# Designing a nanobody against a SnoaL-like protein from Nocardia

Target, the Nocardia SnoaL-like protein: MTTSTRTNAELAQAWLDALDNVDNFAPLCAPGAQVWHSNDNIWISFEKAIENVHTVGGLPTMTNRRFTVTDDGFLVQFSGELNGQKIHNTIIVRTENGFATHAEEYIGLELDPAVLGTVSNA

Starting nanobody, numbered sequentially along the chain: QVKLEESGGGLVQAGGSLRLSCAASGRTSLIYGNGWFRQTPGKERELVAAINAESGSTHYADSVKGRFTISRDNAKSTVYLQMNSLKPEDTAVYYCAALEFFSWNFYWGPGTQVTVSS

Predicted complex (target, then binder):
Amino acid sequence: MTTSTRTNAELAQAWLDALDNVDNFAPLCAPGAQVWHSNDNIWISFEKAIENVHTVGGLPTMTNRRFTVTDDGFLVQFSGELNGQKIHNTIIVRTENGFATHAEEYIGLELDPAVLGTVSNA
Amino acid sequence: QVKLEESGGGLVQAGGSLRLSCAASGRTSLIYGNGWFRQTPGKERELVAAINAESGSTHYADSVKGRFTISRDNAKSTVYLQMNSLKPEDTAVYYCAALEFFSWNFYWGPGTQVTVSS
């Protein structure tokens, strides 16, 4: 066993890699770990969340992946496009003893400037 | 918010075919996966078929492989289940389901009854 404790930087990179294969999330999470999403304000267990994603064959393709280590864990950022809607997301992850315990995902929709009304650069 | 509405259910003789449709309305841009589930009285809801909206990859329960086909209209958030060679054991309420990006929890339609008579 390489270690029962990994750095938050190692955990953050593993988190980004798991976006391509959600089965890799389980070993990163403490038992009972939960994820929250800004778009519905609901907490769900990672176990149930992973099961649902697995049912439909995985997460959408994501780009511009990077992370930042924080005092309490890490955050990851990435972008994507789904059904013509561009998105930019941040997930803030709290860790304890080398495992994720809570993740908060903030979902940013990229809007057409015309929808936002008149912009001075129009 | 996403609203799902199934249609196409009904009564059919064994060996026949039905095509179920699921129209999604509201904020549909974040749906990345769809599925069809079914439930008979006294049993848990079971997966029948699923499709990834980005890749188009599909998954089927063993009991329906080769007989059922899930598909999705890429220009619309409309999902279909073509059910061929129907058997009495396919009798169930069929539910359309959608997985919205980042909620990781399925949204469900109200269901449509399929009844296959021998």
């Amino acid at each position: 066993m390489t270690t029962s404790t990994r750095t938050n930087a190692e955990l953050a990179q593993a988190w980004l890699d798991a976006l391509d294969n959600v089965d890799n999330f389980a070993p990163l999470c403490a038992p009972g770990a939960q994820v929250w999403h800004s778009n519905d304000n609901i907490w769900i267990s990672f176990e149930k969340a992973i099961e649902n994603v697995h049912t439909v064959g995985g997460l959408p393709t994501m780009t511009n992946r990077r992370f930042t280590v924080t005092d309490d864990g890490f955050l990851v950022q990435f972008s994507g496009e789904l059904n013509g809607q561009k998105i930019h997301n941040t997930i803030i992850v709290r860790t304890e003893n080398g495992f994720a315990t809570h993740a908060e995902e903030y979902i940013g929709l990229e809007l057409d400037p015309a929808v936002l009304g008149t912009v001075s650069n129009a | 918010q996403v609203k799902l509405e199934e249609s196409g259910g009904g009564l059919v003789q064994a060996g026949g075919s039905l095509r179920l449709s699921c129209a999604a309305s509201g904020r549909t841009s974040l749906i990345y996966g769809n599925g069809w589930f079914r439930q008979t009285p006294g049993k848990e809801r079971e997966l029948v078929a699923a499709i990834n909206a980005e890749s188009g990859s599909t998954h089927y329960a063993d009991s329906v492989k080769g007989r059922f086909t899930i598909s999705r209209d890429n220009a619309k958030s409309t999902v279909y289940l073509q059910m061929n060679s129907l058997k009495p054991e396919d009798t169930a309420v069929y539910y359309c389901a959608a997985l919205e990006f980042f909620s990781w929890n399925f949204y469900w339609g109200p269901g449509t009854q399929v009844t296959v008579s021998s």

Every structure and effect described here comes from a predictive model, and none from a binding experiment.

## CDR1 and its neighbors

Step 1. What does G33P do in the binder's CDR1, where the glycine only grazes target V56?

Prediction: It is expected to hurt badly, and the starting nanobody remains the parent sequence. The variant cannot be placed on the target with confidence. Proline adds bulk and restricts the backbone, either of which may disturb a loop built around glycine.

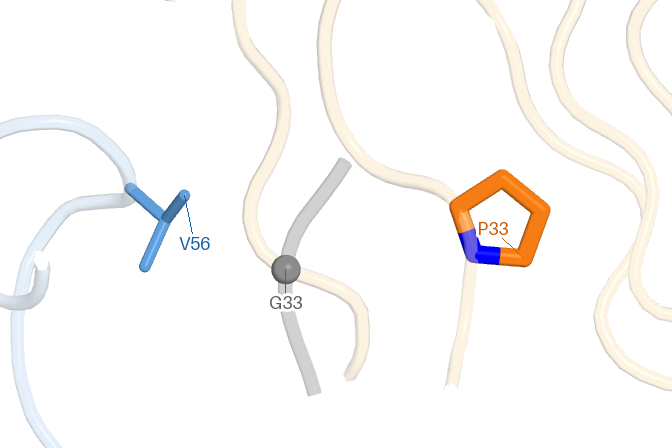
G33P laid onto the parent's pose near target V56, with the old side chain gray, the new one orange and the target's residues blue. Each close-up shows one of several predicted models, with close polar atoms joined by dashes; the text goes by what most predictions agree on, which may be fewer bonds.

Step 2. Binder Y32 rests against target V56, L59, P60 and L82. How does Y32H fare?

Prediction: The mutation is computed to be unfavorable and is dropped. Histidine keeps target L59 and P60 and hydrogen-bonds to the G58 backbone, but loses V56 and L82. The smaller, more polar ring probably covers this nonpolar patch less well.

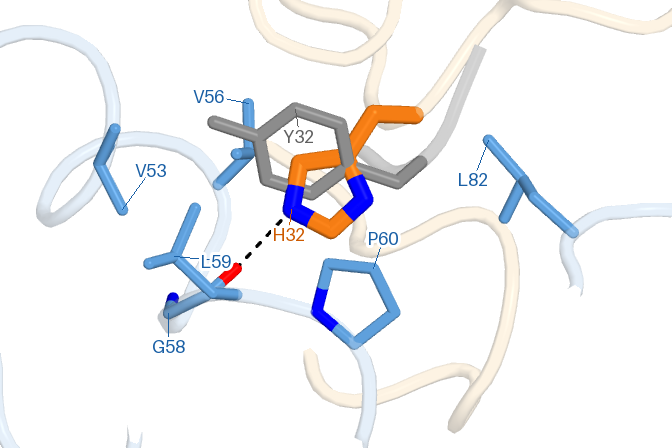
Y32H among target V56, G58, L59, P60 and L82.

Step 3. What follows from L30Y, which replaces a CDR1 leucine lying against target Q85 and L109?

Prediction: This is predicted to impair binding, so leucine stays. Tyrosine contacts only target Q85. Binder Y32 gains hydrogen bonds to the target backbone, while binder N52 and E54 each lose one. The large ring may shift how the loops sit, though no single contact clearly explains the result.

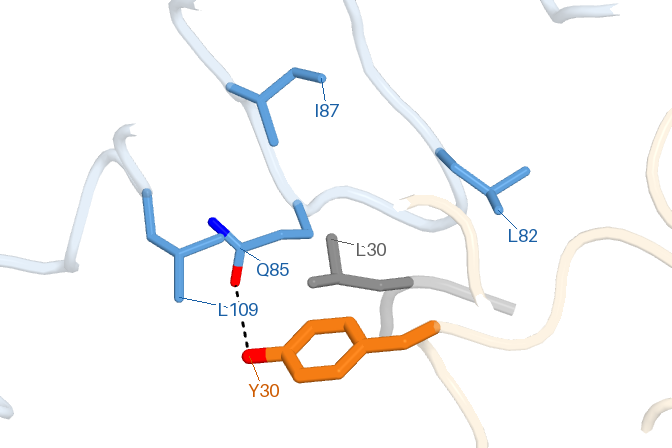
L30Y beside target L82, Q85, I87 and L109.

Step 4. How does G33L fare in place of the glycine that brushes target V56?

Prediction: It is predicted to destabilize the complex severely and is discarded. No reliable binding arrangement emerges. Leucine lacks proline's backbone constraint, so the shared result suggests that this position has little room for a side chain or needs glycine's flexibility.

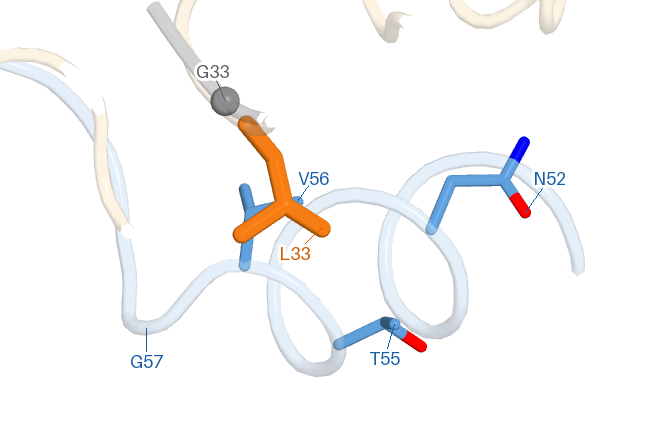
G33L laid onto the parent's pose, with target N52, T55, V56 and G57.

Step 5. In CDR2, binder I51 makes only marginal contact with target V56. What does I51V change?

Prediction: The effect is computed to be neutral, and the parent sequence keeps isoleucine. Valine is just as peripheral, so shortening the side chain probably removes nothing the interface uses.

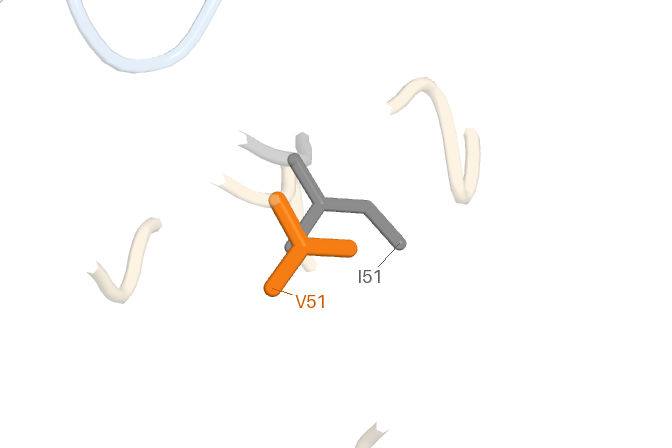
I51V, with no target residue near enough to be drawn.

Step 6. Binder G33 lightly touches target V56, as E100 in CDR3 does target N39. What happens with G33S/E100Q?

Prediction: The pair is computed to be strongly unfavorable and is not kept. The model finds no dependable placement for it. The two effects cannot be separated, but the earlier results at position 33 make serine the likelier cause, small as it is.

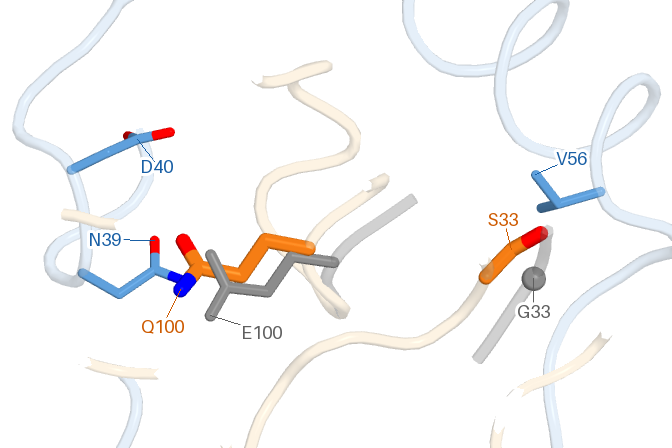
G33S/E100Q with target N39, D40 and V56.

## CDR3 and CDR2

Step 7. Binder A53 in CDR2 has no lasting target contact, while F101 in CDR3 nestles against target P60, L82 and I87. What is the effect of A53T/F101K?

Prediction: Together they are predicted to impair binding greatly, and both are dropped. The variant's position on the target is uncertain. Placing a charged lysine among nonpolar side chains is a plausible cause, although a contribution from A53T cannot be excluded.

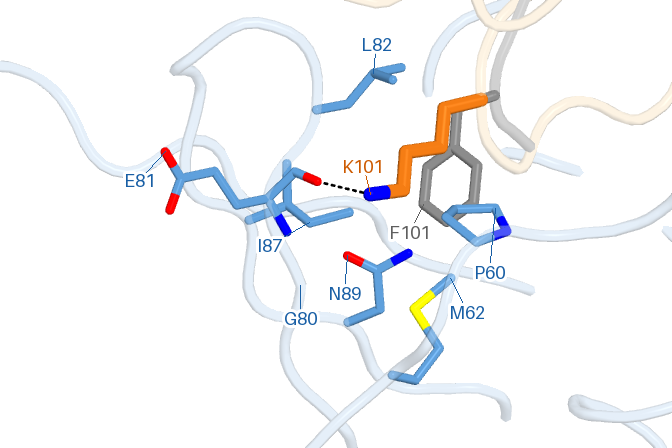
F101K among target P60, M62, G80, L82 and I87.

Step 8. In CDR3, binder L99 leans on N52, V53 and V56 of a target helix. How does L99M compare?

Prediction: It is expected to help, and M99 enters the parent sequence. Methionine keeps target N52 and V56 but gives up V53. Among other shifts, binder Y32 replaces binder N52 as hydrogen-bond partner of the target G58 backbone, and binder F102 trades target N89 for P60. The flexible, unbranched side chain may let the surrounding loops settle more comfortably.

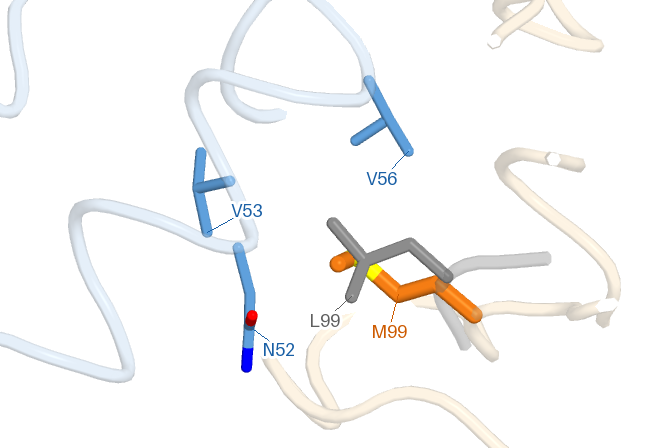
L99M against target N52, V53 and V56.

Step 9. Binder E100 now forms a hydrogen bond with target N39. What does E100M do?

Prediction: Binding is predicted to stay about the same, and glutamate is retained. Methionine finds no steady partner, while binder Q1 and F102 pick up target N39 and F102 loses some nonpolar contacts. The glutamate's hydrogen bond appears dispensable, which adds to the suspicion on G33S in step 6.

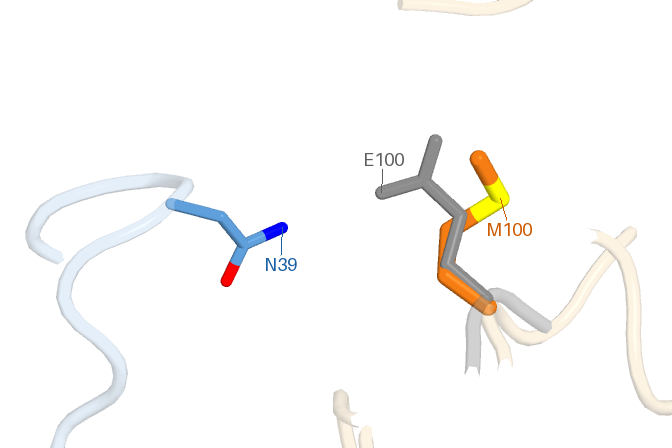
E100M next to target N39.

Step 10. In CDR2, binder A50 sits against target T55 and binder E54 against target L82. What comes of A50S/E54V?

Prediction: The combination is expected to hurt and is set aside. Serine stays on target T55 and adds a hydrogen bond to its backbone, but valine hardly reaches L82, and binder L30 loses target L109. Valine's shorter reach or the cost of burying a hydroxyl could outweigh the new bond.

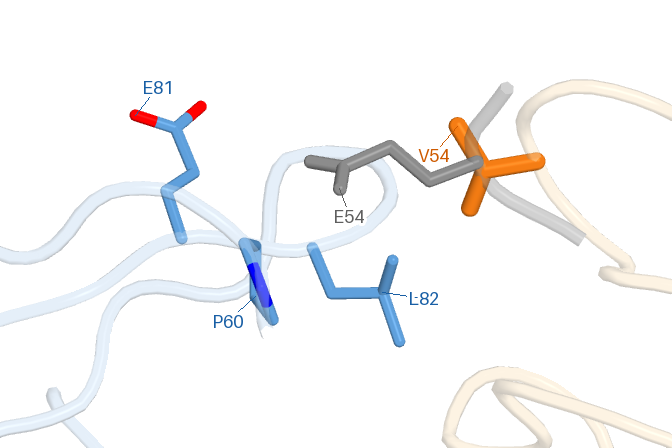
E54V near target P60, E81 and L82.

Step 11. Binder R27 in CDR1 skims target L109, and binder F101 now contacts target P60, G80, E81, L82 and I87. How does R27I/F101W fare?

Prediction: The pair is predicted to destabilize the complex, leaving the parent sequence unchanged. I27 has no stable target contact. Tryptophan covers much the same patch as phenylalanine, exchanging target E81 for M62, while binder F102 trades target P60 for I107. The larger ring may crowd its neighbor, but losing the arginine could also matter.

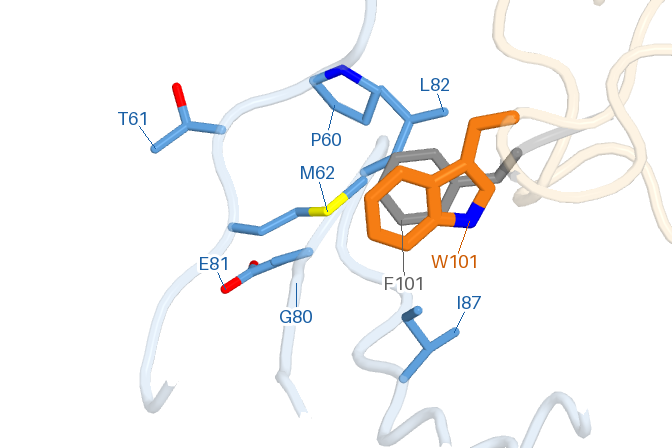
F101W among target P60, M62, G80, E81, L82 and I87.

Step 12. What about F101I alone, replacing that same ring on target P60, G80, E81, L82 and I87?

Prediction: This mutation is predicted to improve binding and is carried forward with M99. Isoleucine holds target P60, L82 and I87, and binder F102 gains target G80, N89 and I107. A compact nonpolar residue seems to satisfy the patch while leaving the adjacent ring room to lie against the target's strands.

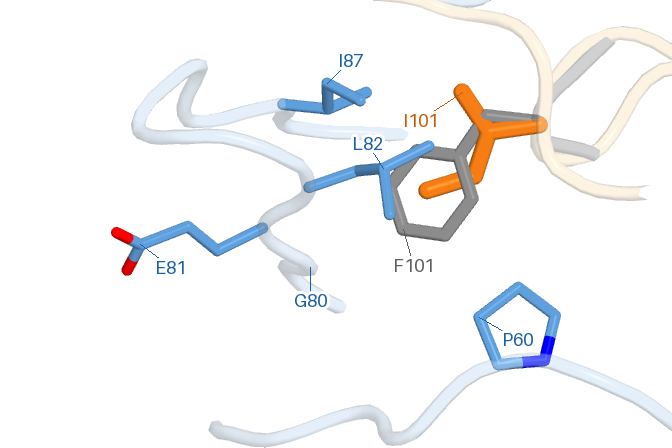
F101I with target P60, G80, E81, L82 and I87.

Step 13. What does A50L do where the binder's alanine meets target T55?

Prediction: It is computed to be highly unfavorable, so alanine stays. The model no longer places the nanobody with confidence. A methyl group already reaches the target helix, and leucine probably needs more space than is available.

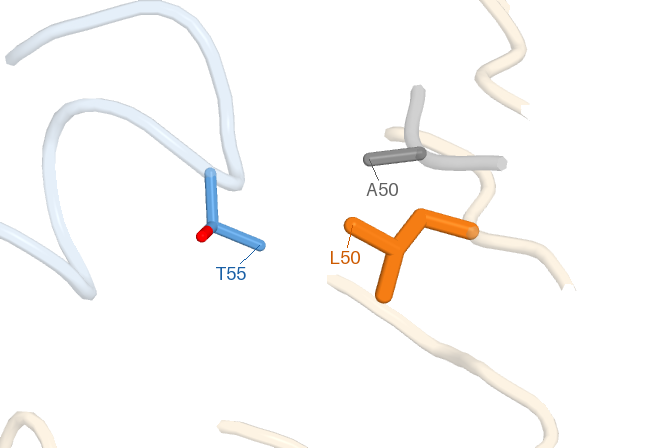
A50L facing target T55.

## The middle of CDR3

Step 14. The backbone of binder S103 hydrogen-bonds to target H37. What is the effect of S103T?

Prediction: It is expected neither to help nor to hurt, and serine remains. Threonine preserves the backbone bond, adds packing against target H37 and N39, and hydrogen-bonds to N39. These extra contacts bring no computed gain, perhaps because the polar groups are served equally well by water.

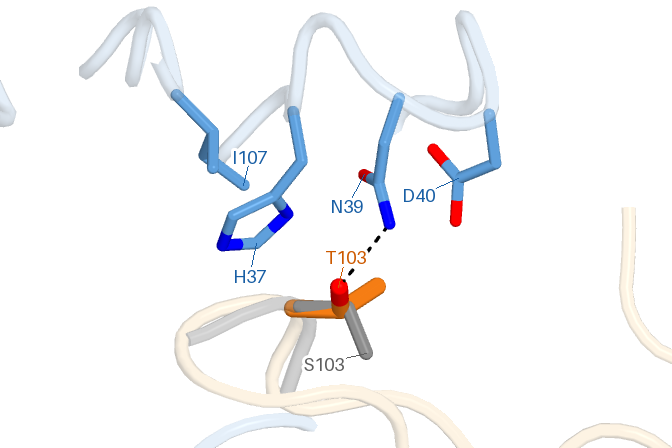
S103T beside target H37, N39, D40 and I107.

Step 15. Binder F102 is surrounded by target P60, M62, F78, G80, I87, N89 and I107, with its backbone hydrogen-bonded to H37. How does F102Q fare?

Prediction: The exchange is computed to be roughly neutral, and the parent sequence keeps phenylalanine. Glutamine retains the backbone bond, touches target M62, E105 and I107, and hydrogen-bonds to E105. Binder Y32 and E54 gain target L82, and binder W104 gains target V22. The pocket is partly polar, so the new bond and these adjustments may offset the lost packing.

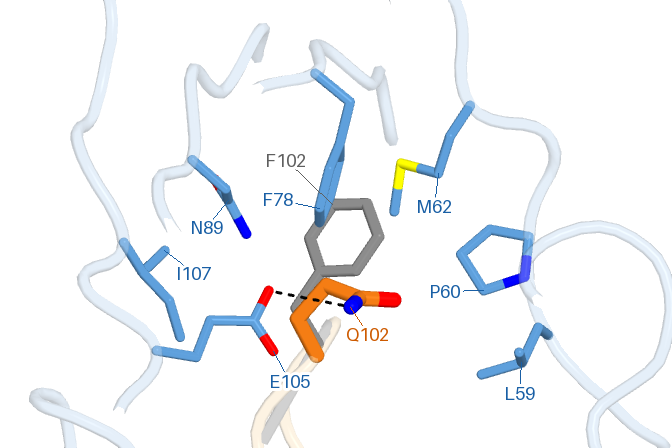
F102Q among target P60, M62, F78, N89, E105 and I107.

## The loops around target V56 and L82

Step 16. Binder Y32 lies along target V56, G58, L59 and P60, hydrogen-bonding to the G58 and L59 backbone, while binder E54 touches target P60. What happens with Y32F/E54R?

Prediction: The pair is expected to hurt severely and is rejected. Phenylalanine keeps the packing and adds target L82, but the hydrogen bonds disappear with the hydroxyl. Arginine rests on target L82, and binder F102 loses target P60 and G80. The missing hydroxyl, the longer and oppositely charged side chain at 54, or both may be responsible.

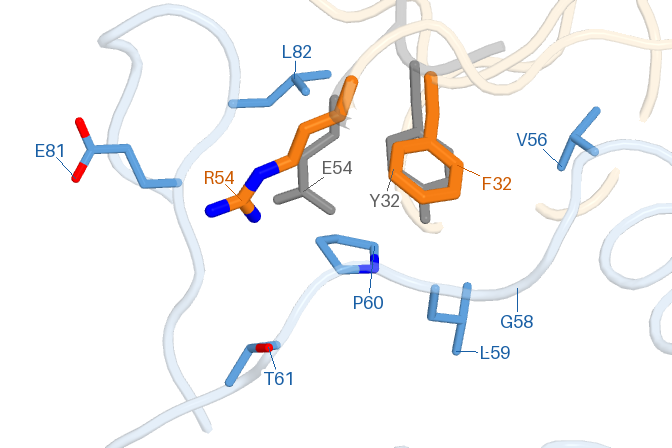
Y32F/E54R with target V56, G58, L59, P60, T61 and L82.

Step 17. Binder L30 contacts target Q85 and L109, whereas H59 in CDR2 has no consistent partner. What does L30I/H59N do?

Prediction: These mutations are predicted to stabilize the complex, and both join the parent sequence. Binder N59 hydrogen-bonds to the backbone of target T55. I30 keeps target Q85, and binder R27 takes over the contact with L109. The added bond to the helix is a plausible source of the gain, but neither mutation is tested alone.

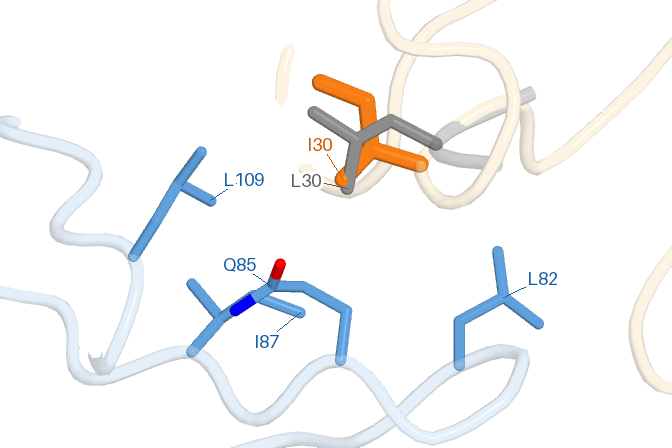
L30I beside target L82, Q85, I87 and L109.

Step 18. Binder M99 rests on target N52 and V56. How does M99D compare?

Prediction: Aspartate is predicted to impair binding, so methionine stays. D99 scarcely reaches target V56, and binder E54 loses a hydrogen bond to target T61. A short, charged side chain probably cannot cover this helix face as leucine and methionine do.

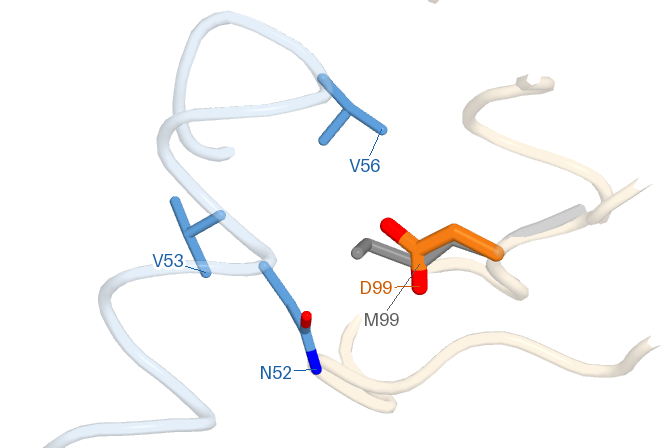
M99D opposite target N52, V53 and V56.

Step 19. In CDR1, binder I31 has only a glancing contact with target L82. What follows from I31K?

Prediction: The mutation is computed to be very unfavorable and is not adopted. Lysine makes equally little contact, yet binder R27 loses target L109, and binder S29 and E54 lose their hydrogen bonds to target N83 and T61, respectively. Binder Y32 and Y107 gain some packing. The residue's own contacts do not explain so large an effect; isoleucine may support the shape of CDR1.

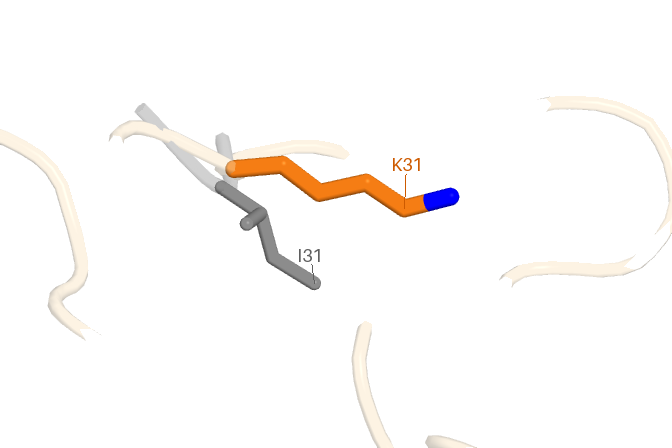
I31K, with no target residue close enough to be shown.

## The whole interface

The best design carries L30I/H59N/L99M/F101I. It is predicted to bind far better than the starting nanobody, and its interface is modelled with confidence.

Final nanobody: QVKLEESGGGLVQAGGSLRLSCAASGRTSIIYGNGWFRQTPGKERELVAAINAESGSTNYADSVKGRFTISRDNAKSTVYLQMNSLKPEDTAVYYCAAMEIFSWNFYWGPGTQVTVSS

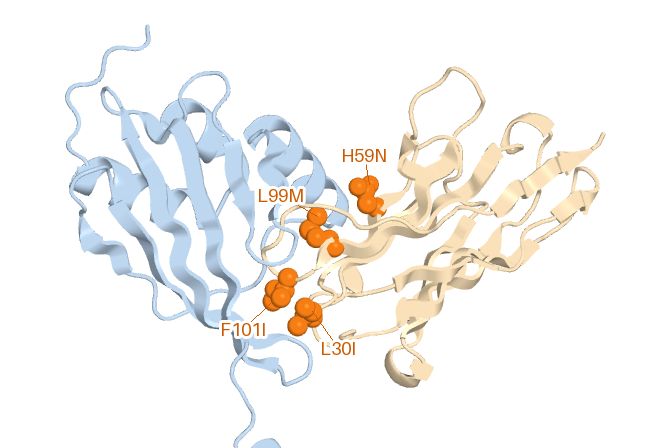
The final complex, with the target pale blue, the binder pale orange and the side chains that differ from the start as orange spheres.

The predictions favor a largely nonpolar CDR3 with carefully sized side chains: flexible methionine at 99 against target N52 and V56, and compact isoleucine at 101 against target P60, L82 and I87. Binder F102 fills the adjoining pocket, where glutamine does about as well. Binder W104 lies among target F25, H37, F46, A49, V53 and L59, and binder F106 lines the helix at target N52, T55 and V56. Both look central, though neither is mutated.

Around this core, the favored design offers hydrogen bonds to the target backbone: from binder Y32 to G58 and L59, binder N52 to V56, binder E54 to T61 and binder N59 to T55. Tyrosine appears to suit position 32 because it supplies both a broad ring and a hydroxyl. The mutations tried singly at binder positions 51, 100 and 103 make little predicted difference.

The predictions also favor keeping binder I31, G33 and A50, modest as their contacts are. They argue against a side chain at 33, bulk at 50, tyrosine at 30, histidine at 32, lysine at 31 and aspartate at 99. Lysine or tryptophan at 101, phenylalanine at 32 and replacements for E54 also look unfavorable, but that evidence comes only from paired mutations.